Nanobody mutants against an SLH domain-containing protein

The target was an SLH domain-containing protein from Firmicutes bacterium CAG:137.

Target sequence: MTGTTFCPDEAVTREQAATFLYRYVTEYLGLTPEQSGDLSGYSDSARISAYAREAVAWAVSESFLEGYGDGTLRPRANLTRAQMAKFLTILAQDF

Starting nanobody, numbered sequentially along the chain: QVQLVESGGGLVQPGRSLRLSCAASGYISSSDLIAWYRQAPGKQRELVASILGKTAKYYADSVKGRFTISRDNGKNTVYLQMNSLKPEDTAVYYCNVRDYNYWGQGTQVTVSS

Predicted starting complex, target first:
């Protein structure tokens, strides 16, 4: 049977997390990123969703999001627990 | 845990520059939000500039175009470059990271003829 809701695995992709962080930083904290990252060195940069491209570029420029040794970003892959913890640390600031 | 010490203040004439330093006693991450505040006599402490990472910055309207916040992760230090100083910039300047409940002694900046 295929109509069952997926089990409770939380799935936040790397590009989604970068987008949440970017919006938090720019809209809530009021910060302005002064430069963006160059994504042309990643073989899968075209797979980044249009809505997330600016956020991913910024996150890479800050090393909040890092590529893999094979030259990919894997924007649609799920965020690891370690990466989630790092993003949550940023989100907890200024309160 | 991280303790921050401000330095670089002084007495300067209007139009001159100062560079303030905020040195951390422990590691500060590129993920830490770091800010400069100032407090003039009889006024509330106000946010002057903030930085997250190396490039995400905020400036109060009164200092935009004159002040630049930056950080050097290798030296565990955040800077405030203050150009074109005006008498209204006279204040004690404080830096703070992540936890606004910890304030140091600050560094005095006086802009006067």
């Amino acid at each position: 049977m295929t109509g069952t809701t997926f089990c409770p695995d939380e799935a936040v992709t790397r590009e989604q997390a970068a987008t949440f962080l970017y919006r938090y930083v720019t809209e809530y904290l009021g910060l302005t990123p002064e430069q963006s990252g160059d994504l042309s060195g990643y073989s899968d940069s075209a797979r980044i969703s249009a809505y997330a491209r600016e956020a991913v570029a910024w996150a890479v420029s800050e090393s909040f999001l890092e590529g893999y040794g094979d030259g990919t970003l894997r924007p649609r892959a799920n965020l690891t627990r370690a990466q989630m913890a790092k993003f949550l640390t940023i989100l907890a600031q200024d309160f | 845990q991280v303790q921050l010490v401000e330095s670089g203040g002084g007495l300067v004439q209007p139009g001159r520059s100062l560079r303030l330093s905020c040195a951390a006693s422990g590691y500060i991450s590129s993920s830490d939000l770091i800010a400069w505040y100032r407090q003039a006599p009889g006024k509330q402490r106000e946010l002057v500039a903030s930085i997250l990472g190396k490039t995400a910055k905020y400036y109060a309207d009164s200092v935009k175009g004159r002040f630049t916040i930056s950080r050097d992760n290798g030296k565990n230090t955040v800077y405030l470059q203050m150009n074109s100083l005006k008498p209204e910039d006279t204040a004690v300047y404080y830096c703070n990271v992540r936890d606004y409940n910890y304030w140091g002694q600050g560094t005095q900046v006086t802009v006067s003829s």

All structures and changes in binding described here were predicted, and none was measured.

The first mutant combined Leu33Ile in CDR1 with Thr55Ser in CDR2. Leu33 had rested on the target's Leu29 and made a backbone hydrogen bond to Gln93, while Thr55 had lain against its Glu34 and Gln35, hydrogen-bonding to Glu34 and Glu62. Seemingly, the mutant's predicted affinity was higher than the starting design's, and it became the baseline. Ile33 kept the backbone bond and traded Leu29 for packing on the target's Gln93 and Phe95. Ser55 kept the threonine's contacts and added a hydrogen bond to the Gln35 backbone. Either mutation could have been responsible.

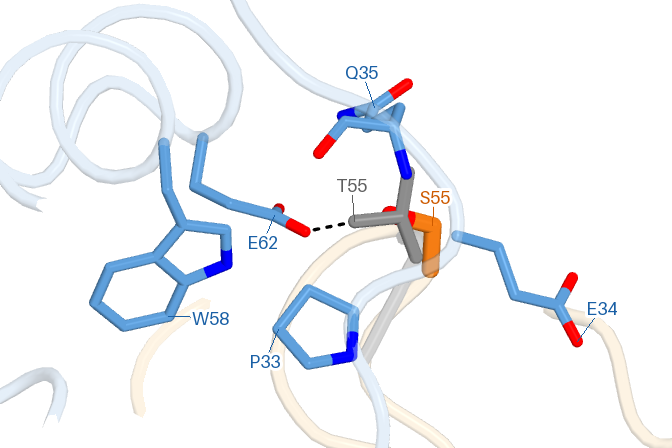
Thr55Ser near the target's Glu34, Gln35 and Glu62, with the old side chain gray, the new one orange and target residues blue. Here and below, any dashes link polar atoms that lie close in one sampled model; the text follows the consensus of the predictions, so the two can differ.

Lys57Asn replaced a CDR2 lysine that paired backbones with the target's Thr32 and lay along Glu34, forming a salt bridge. Per the model, it probably impaired recognition of the target and was dropped. Asn57 kept only the backbone bond, and the binder's Ser55 and Ala56 each lost a contact too. A short, neutral amide presumably could not replace the lysine's reach and charge.

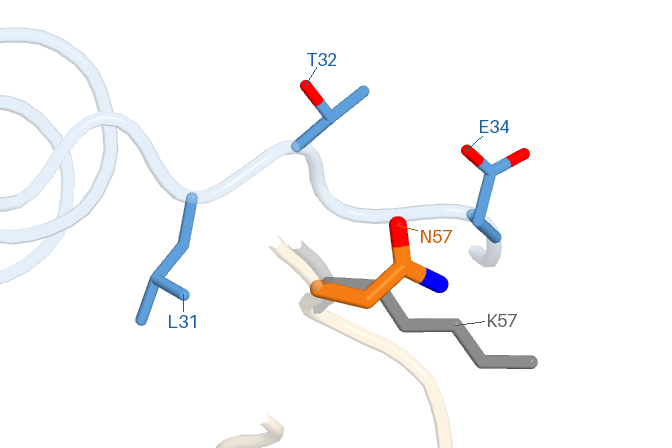
Lys57Asn beside the target's Leu31, Thr32 and Glu34.

Ala56Thr altered a CDR2 residue that touched only the target's Leu31. Bearing this substitution, the binder was predicted to bind more strongly, and the mutation joined the baseline. Thr56 packed on the target's Leu31 and Pro33 and hydrogen-bonded to Trp58 and Glu62, with a further backbone bond to Glu62. A small hydroxyl side chain apparently reached polar partners that alanine could not, outweighing some packing lost at binder positions 52 and 55.

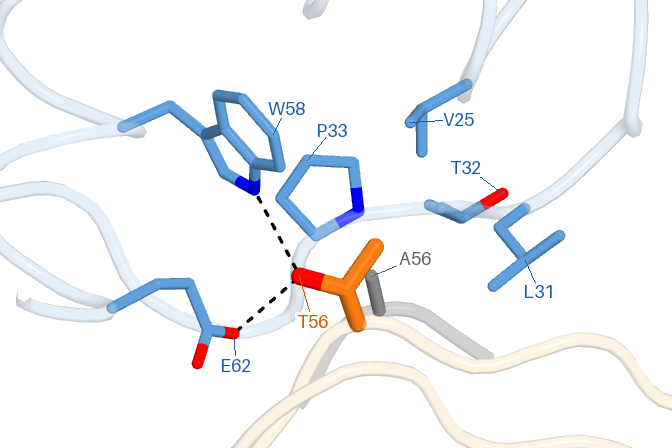
Ala56Thr among the target's Leu31, Pro33, Trp58 and Glu62.

Ser30Ile changed a CDR1 serine that only grazed the target's Phe64. Predicted affinity seemed about the same as the baseline's, so the serine stayed. Ile30 did settle against the target's Ser63 and Phe64, but extra packing at this apparent edge of the interface seemed to count for little.

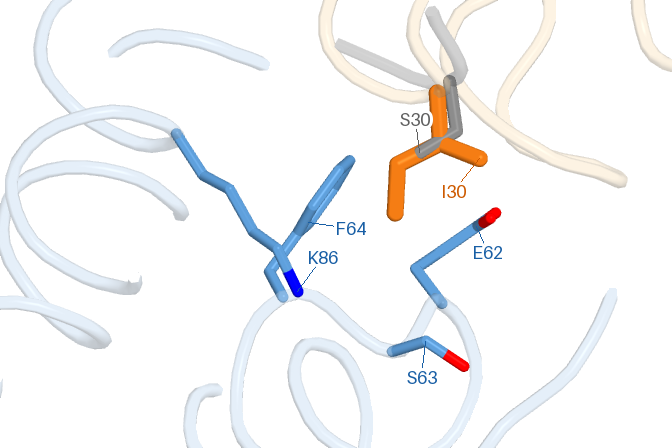
Ser30Ile near the target's Ser63 and Phe64.

Leu52Met exchanged a CDR2 leucine seated on a hydrophobic patch made by the target's Val25, Phe64 and Ile90. According to the model, recognition probably suffered, and the baseline stood. Met52 reached the same residues, but the binder's Ser31 came away from the target's Thr89, and its Arg98 from Gln93. The longer, unbranched side chain may have seated the binder less snugly.

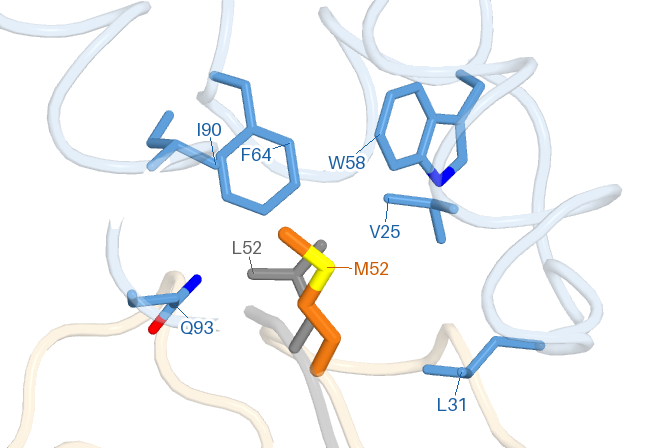
Leu52Met against the target's Val25, Phe64 and Ile90.

Arg98Val replaced a CDR3 arginine that leaned on the target's Gln93. With this substitution, the binder was expected to bind more strongly, and it was carried forward. Val98 merely brushed the target's Gln93 and Asp94, but the binder's neighbouring Asp99 gained a hydrogen bond to the Asp94 backbone. The benefit was probably indirect, with the smaller residue letting the loop settle differently.

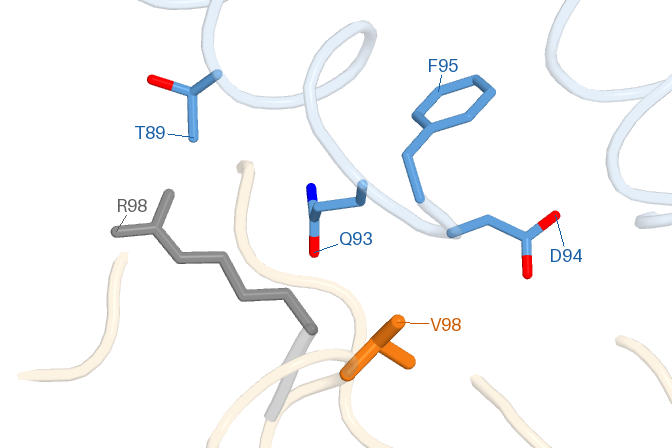
Arg98Val near the target's Gln93, Asp94 and Phe95.

Ser31Asn in CDR1 came together with Asp99Pro in CDR3. Ser31 had packed on the target's Thr89 and Ile90 and made a backbone bond to Gln93, and Asp99 had held the new bond to Asp94. The mutant's computed affinity appeared lower than the baseline's, and neither mutation was kept. Asn31 exchanged Thr89 for the target's Lys86, while Pro99 rested on Gln93 without the Asp94 bond. Losing that bond was a plausible cost, although the two effects could not be separated.

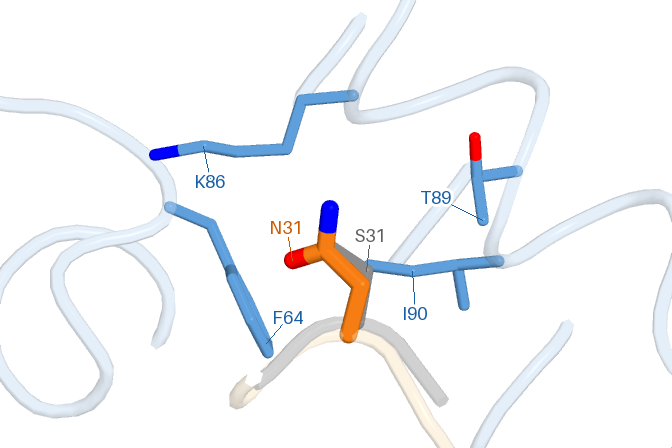
Ser31Asn near the target's Lys86, Thr89 and Ile90.

Leu52Pro returned to the leucine on the target's Val25, Phe64 and Ile90. Per the model, it probably impaired recognition severely and was discarded. The mutant could not be placed reliably on the target. Proline has little reach, lacks a backbone NH and restricts the chain, so it may have both uncovered the patch and distorted CDR2.

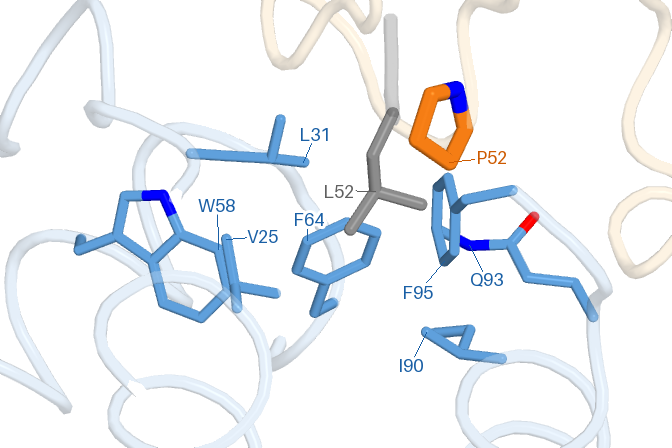
Leu52Pro with the target's Val25, Leu31, Phe64 and Ile90.

Thr56Arg replaced the threonine that touched the target's Leu31 and Pro33 and hydrogen-bonded to Trp58 and Glu62. Bearing the arginine, the binder was predicted to bind far less strongly, so Thr56 remained. No trustworthy complex emerged. Arginine might in principle pair with the target's Glu62, but it was probably too large for this enclosed site.

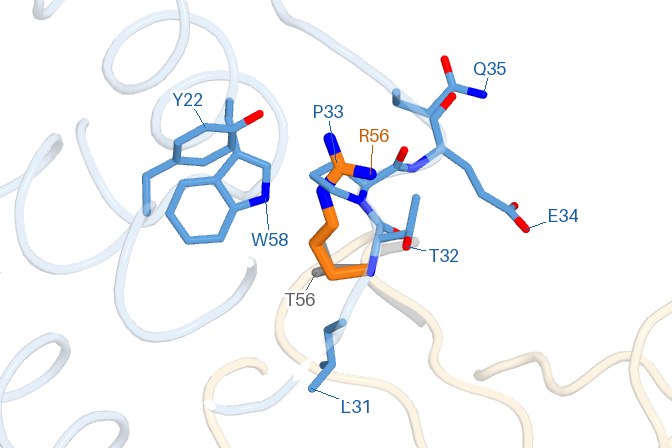
Thr56Arg, laid onto the earlier design's pose, with the target's Leu31, Pro33 and Trp58.

Lys54Arg altered a CDR2 lysine that hydrogen-bonded to the target's Ser63 and, through its backbone, to Glu62. Seemingly, predicted affinity was about the same, and the baseline was unchanged. Arg54 kept both bonds and added one to the backbone of the target's Ser61. The addition brought no evident gain, perhaps because exposed hydrogen bonds compete with water.

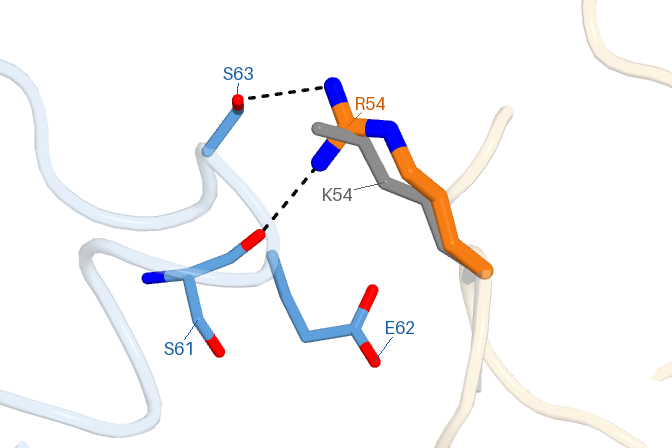
Lys54Arg beside the target's Ser61, Glu62 and Ser63.

Thr56Val was paired with Asp99Tyr. The threonine had hydrogen-bonded to the target's Trp58 and Glu62 while touching Leu31 and Pro33, and the aspartate had bonded to the Asp94 backbone. In the model, the pair probably harmed recognition greatly, and both were rejected. The binder's position became too uncertain to assign contacts. Valine has threonine's shape without its hydroxyl, which could have left polar partners unsatisfied, but the bulky Tyr99 might also have been to blame.

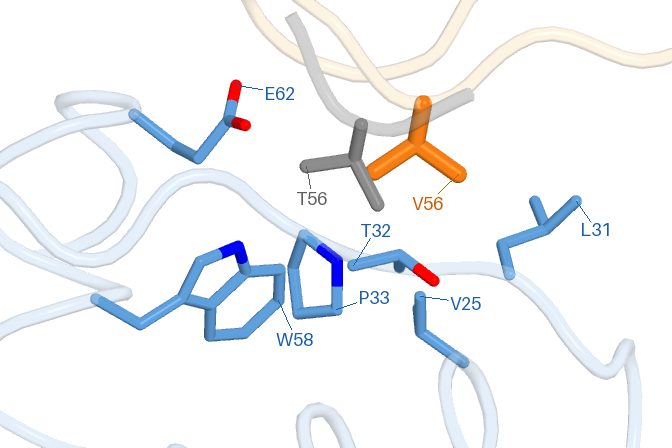
Thr56Val among the target's Leu31, Pro33, Trp58 and Glu62.

Thr56Ser removed only the methyl group from the threonine lodged among the target's Leu31, Pro33, Trp58 and Glu62. With serine, the binder was predicted to bind with about unchanged strength, and the baseline kept Thr56. Ser56 preserved all the hydrogen bonds but lost the packing on Leu31 and Pro33. Meanwhile the binder's Leu52 reached Leu31, and its Ser50 and Tyr58 reached the target's Phe95. This suggested that the hydroxyl mattered more than the methyl.

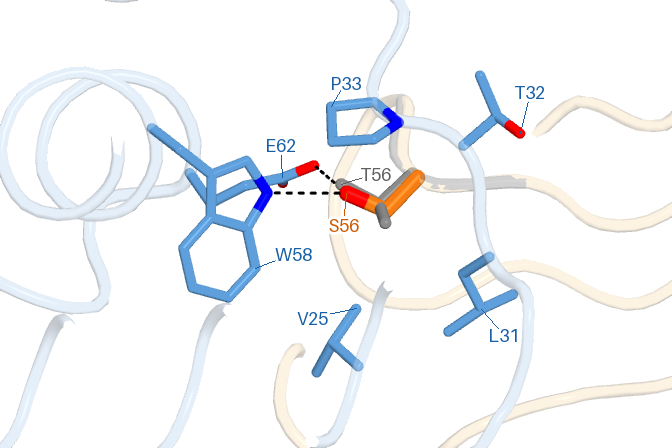
Thr56Ser with the target's Leu31, Pro33, Trp58 and Glu62.

Lys57Leu replaced the lysine that bonded to the target's Thr32 backbone and formed the salt bridge with Glu34. The mutant's predicted affinity appeared far below the baseline's, and it was set aside. The model found no dependable binding position. Leucine offered nothing to the acidic Glu34, though the lost charge alone did not explain why it fared so much worse than asparagine.

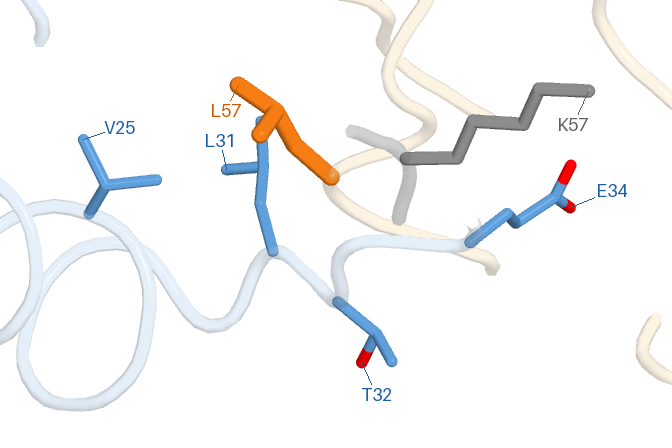
Lys57Leu, laid onto the earlier design's pose, near the target's Thr32 and Glu34.

Lys54Tyr put an aromatic ring in place of the lysine bonded to the target's Glu62 and Ser63. Per the model, it probably left recognition intact, and the baseline stood. Tyr54 kept only the backbone bond to Glu62, so neither the positive charge nor the Ser63 bond seemed necessary.

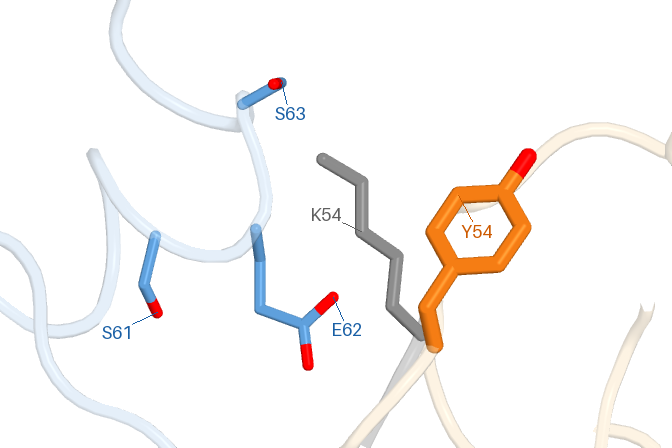
Lys54Tyr beside the target's Ser61, Glu62 and Ser63.

Ile33Val and Leu52Lys were made together. Ile33 had packed against the target's Gln93 and made a backbone bond to it, and Leu52 had covered Val25, Phe64 and Ile90. Bearing both substitutions, the binder was expected to bind much less strongly, and neither was retained. No credible complex was obtained. Burying a charge on the hydrophobic patch seemed the likelier cause, but the shorter Val33 was never tested alone.

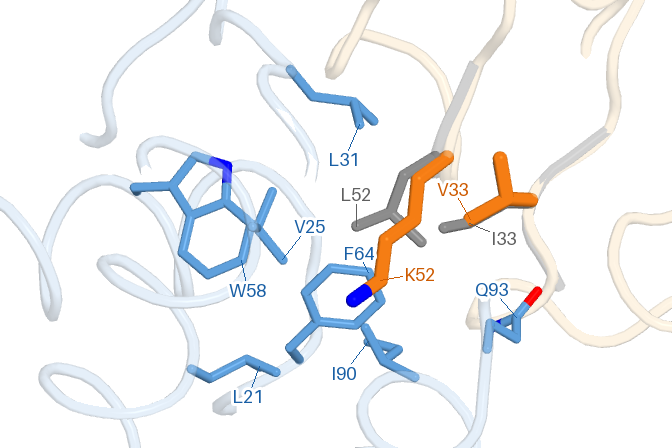
Leu52Lys with Ile33Val, laid onto the earlier design's pose, near the target's Val25, Phe64, Ile90 and Gln93.

Lys57Tyr again changed the lysine that met the target's Thr32 and Glu34. Seemingly, the mutant's computed affinity was lower, so Lys57 stayed. Tyr57 retained the backbone bond and the packing on Glu34, and the binder's Ser50 gained contact with the target's Phe95, but the salt bridge was gone. Packing apparently could not stand in for the charge pair, which all three replacements lacked.

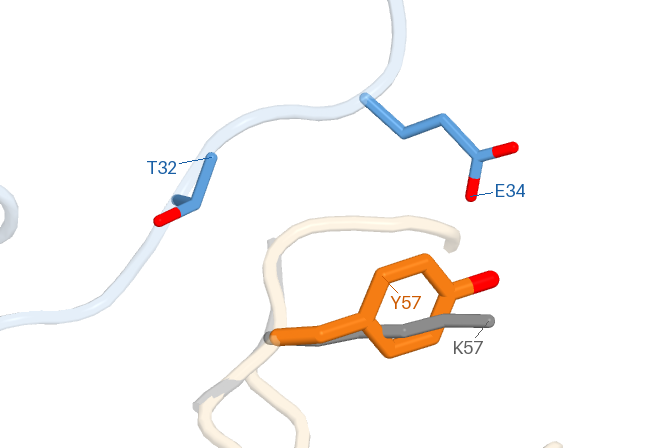
Lys57Tyr beside the target's Thr32 and Glu34.

Leu52Ile shifted the branch point of the side chain lying on the target's Val25, Phe64 and Ile90. The model suggested that recognition was probably preserved, and the baseline kept leucine. Ile52 held Phe64 and Ile90 and swapped Val25 for the target's Leu31. The binder's Ser50 picked up the target's Phe95, while Ser31 lost Thr89. The patch seemed to accept either branched hydrophobic residue of this size.

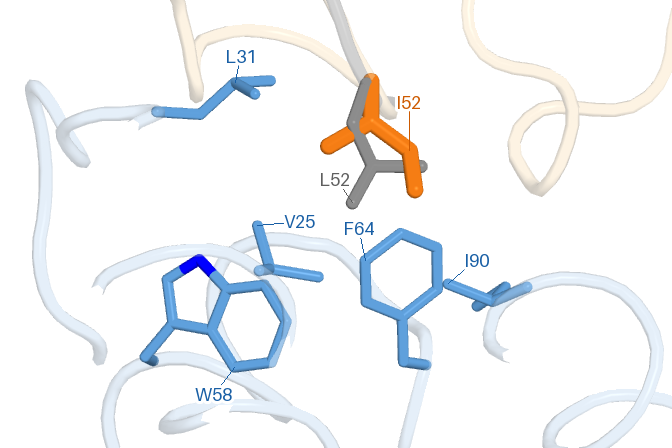
Leu52Ile against the target's Val25, Leu31, Phe64 and Ile90.

Lys54Gly removed the side chain altogether from the residue bonded to the target's Glu62 and Ser63. With glycine, the binder was predicted to bind about as strongly, and the baseline did not change. Gly54 still made the backbone bond to Glu62, as arginine and tyrosine had, suggesting that this position contributed mainly through its backbone.

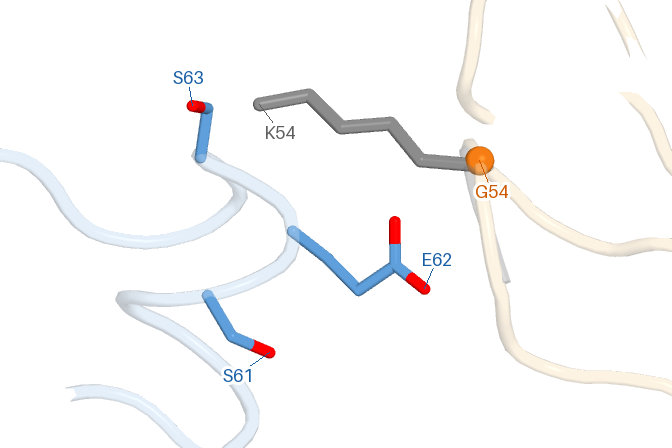
Lys54Gly near the target's Ser61, Glu62 and Ser63.

Leu52Met was tried again, now on the baseline containing Val98, where leucine still sat on the target's Val25, Phe64 and Ile90. Predicted affinity once more appeared lower, and the mutation was dropped. Met52 touched the same residues, and the binder's Ser31 again lost the target's Thr89. Because Ile52 had lost that contact without penalty, methionine's shape or flexibility was the likelier explanation.

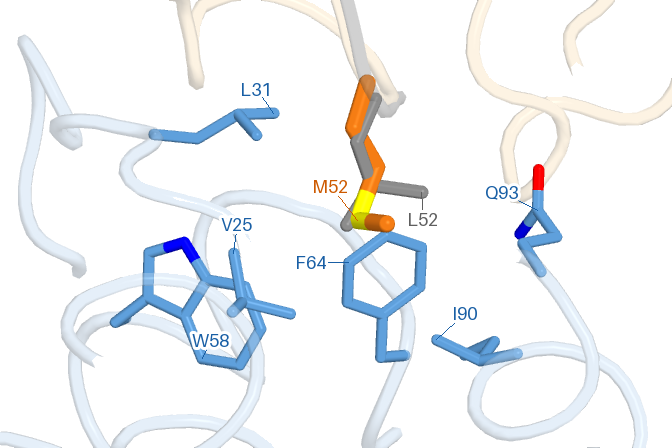
Leu52Met with the target's Val25, Leu31, Phe64 and Ile90.

The best design carried Leu33Ile, Thr55Ser, Ala56Thr and Arg98Val. It was predicted to bind far better than the starting nanobody, with a confidently modelled interface.

Final sequence: QVQLVESGGGLVQPGRSLRLSCAASGYISSSDIIAWYRQAPGKQRELVASILGKSTKYYADSVKGRFTISRDNGKNTVYLQMNSLKPEDTAVYYCNVVDYNYWGQGTQVTVSS

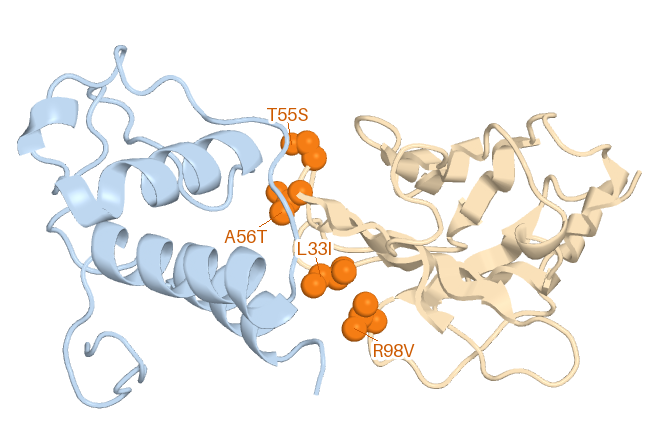
The whole final complex, with the target pale blue, the binder pale orange and side chains that differ from the start as orange spheres.

Overall, the predictions favored an interface centered on CDR2. Binder position 52 called for leucine or isoleucine on the target's Val25, Phe64 and Ile90 patch, position 56 for threonine or serine to hydrogen-bond with Trp58 and Glu62, and position 57 for lysine to pair with Glu34. Backbone bonds from binder residues 54, 55 and 57 to the target's Glu62, Glu34 and Thr32 supported these, and Ser31 and Ile33 held its Gln93. Ile33 and Ser55 were favored as a pair. In CDR3, valine was preferred to arginine at 98, with Asp99 bonding to the target's Asp94 backbone. Positions 30 and 54 tolerated change without gain. The predictions argued against methionine, proline and probably lysine at 52, against bulk and possibly loss of the hydroxyl at 56, and against uncharged residues at 57. Replacing Asp99 was also suspect, although it was only tested alongside other mutations.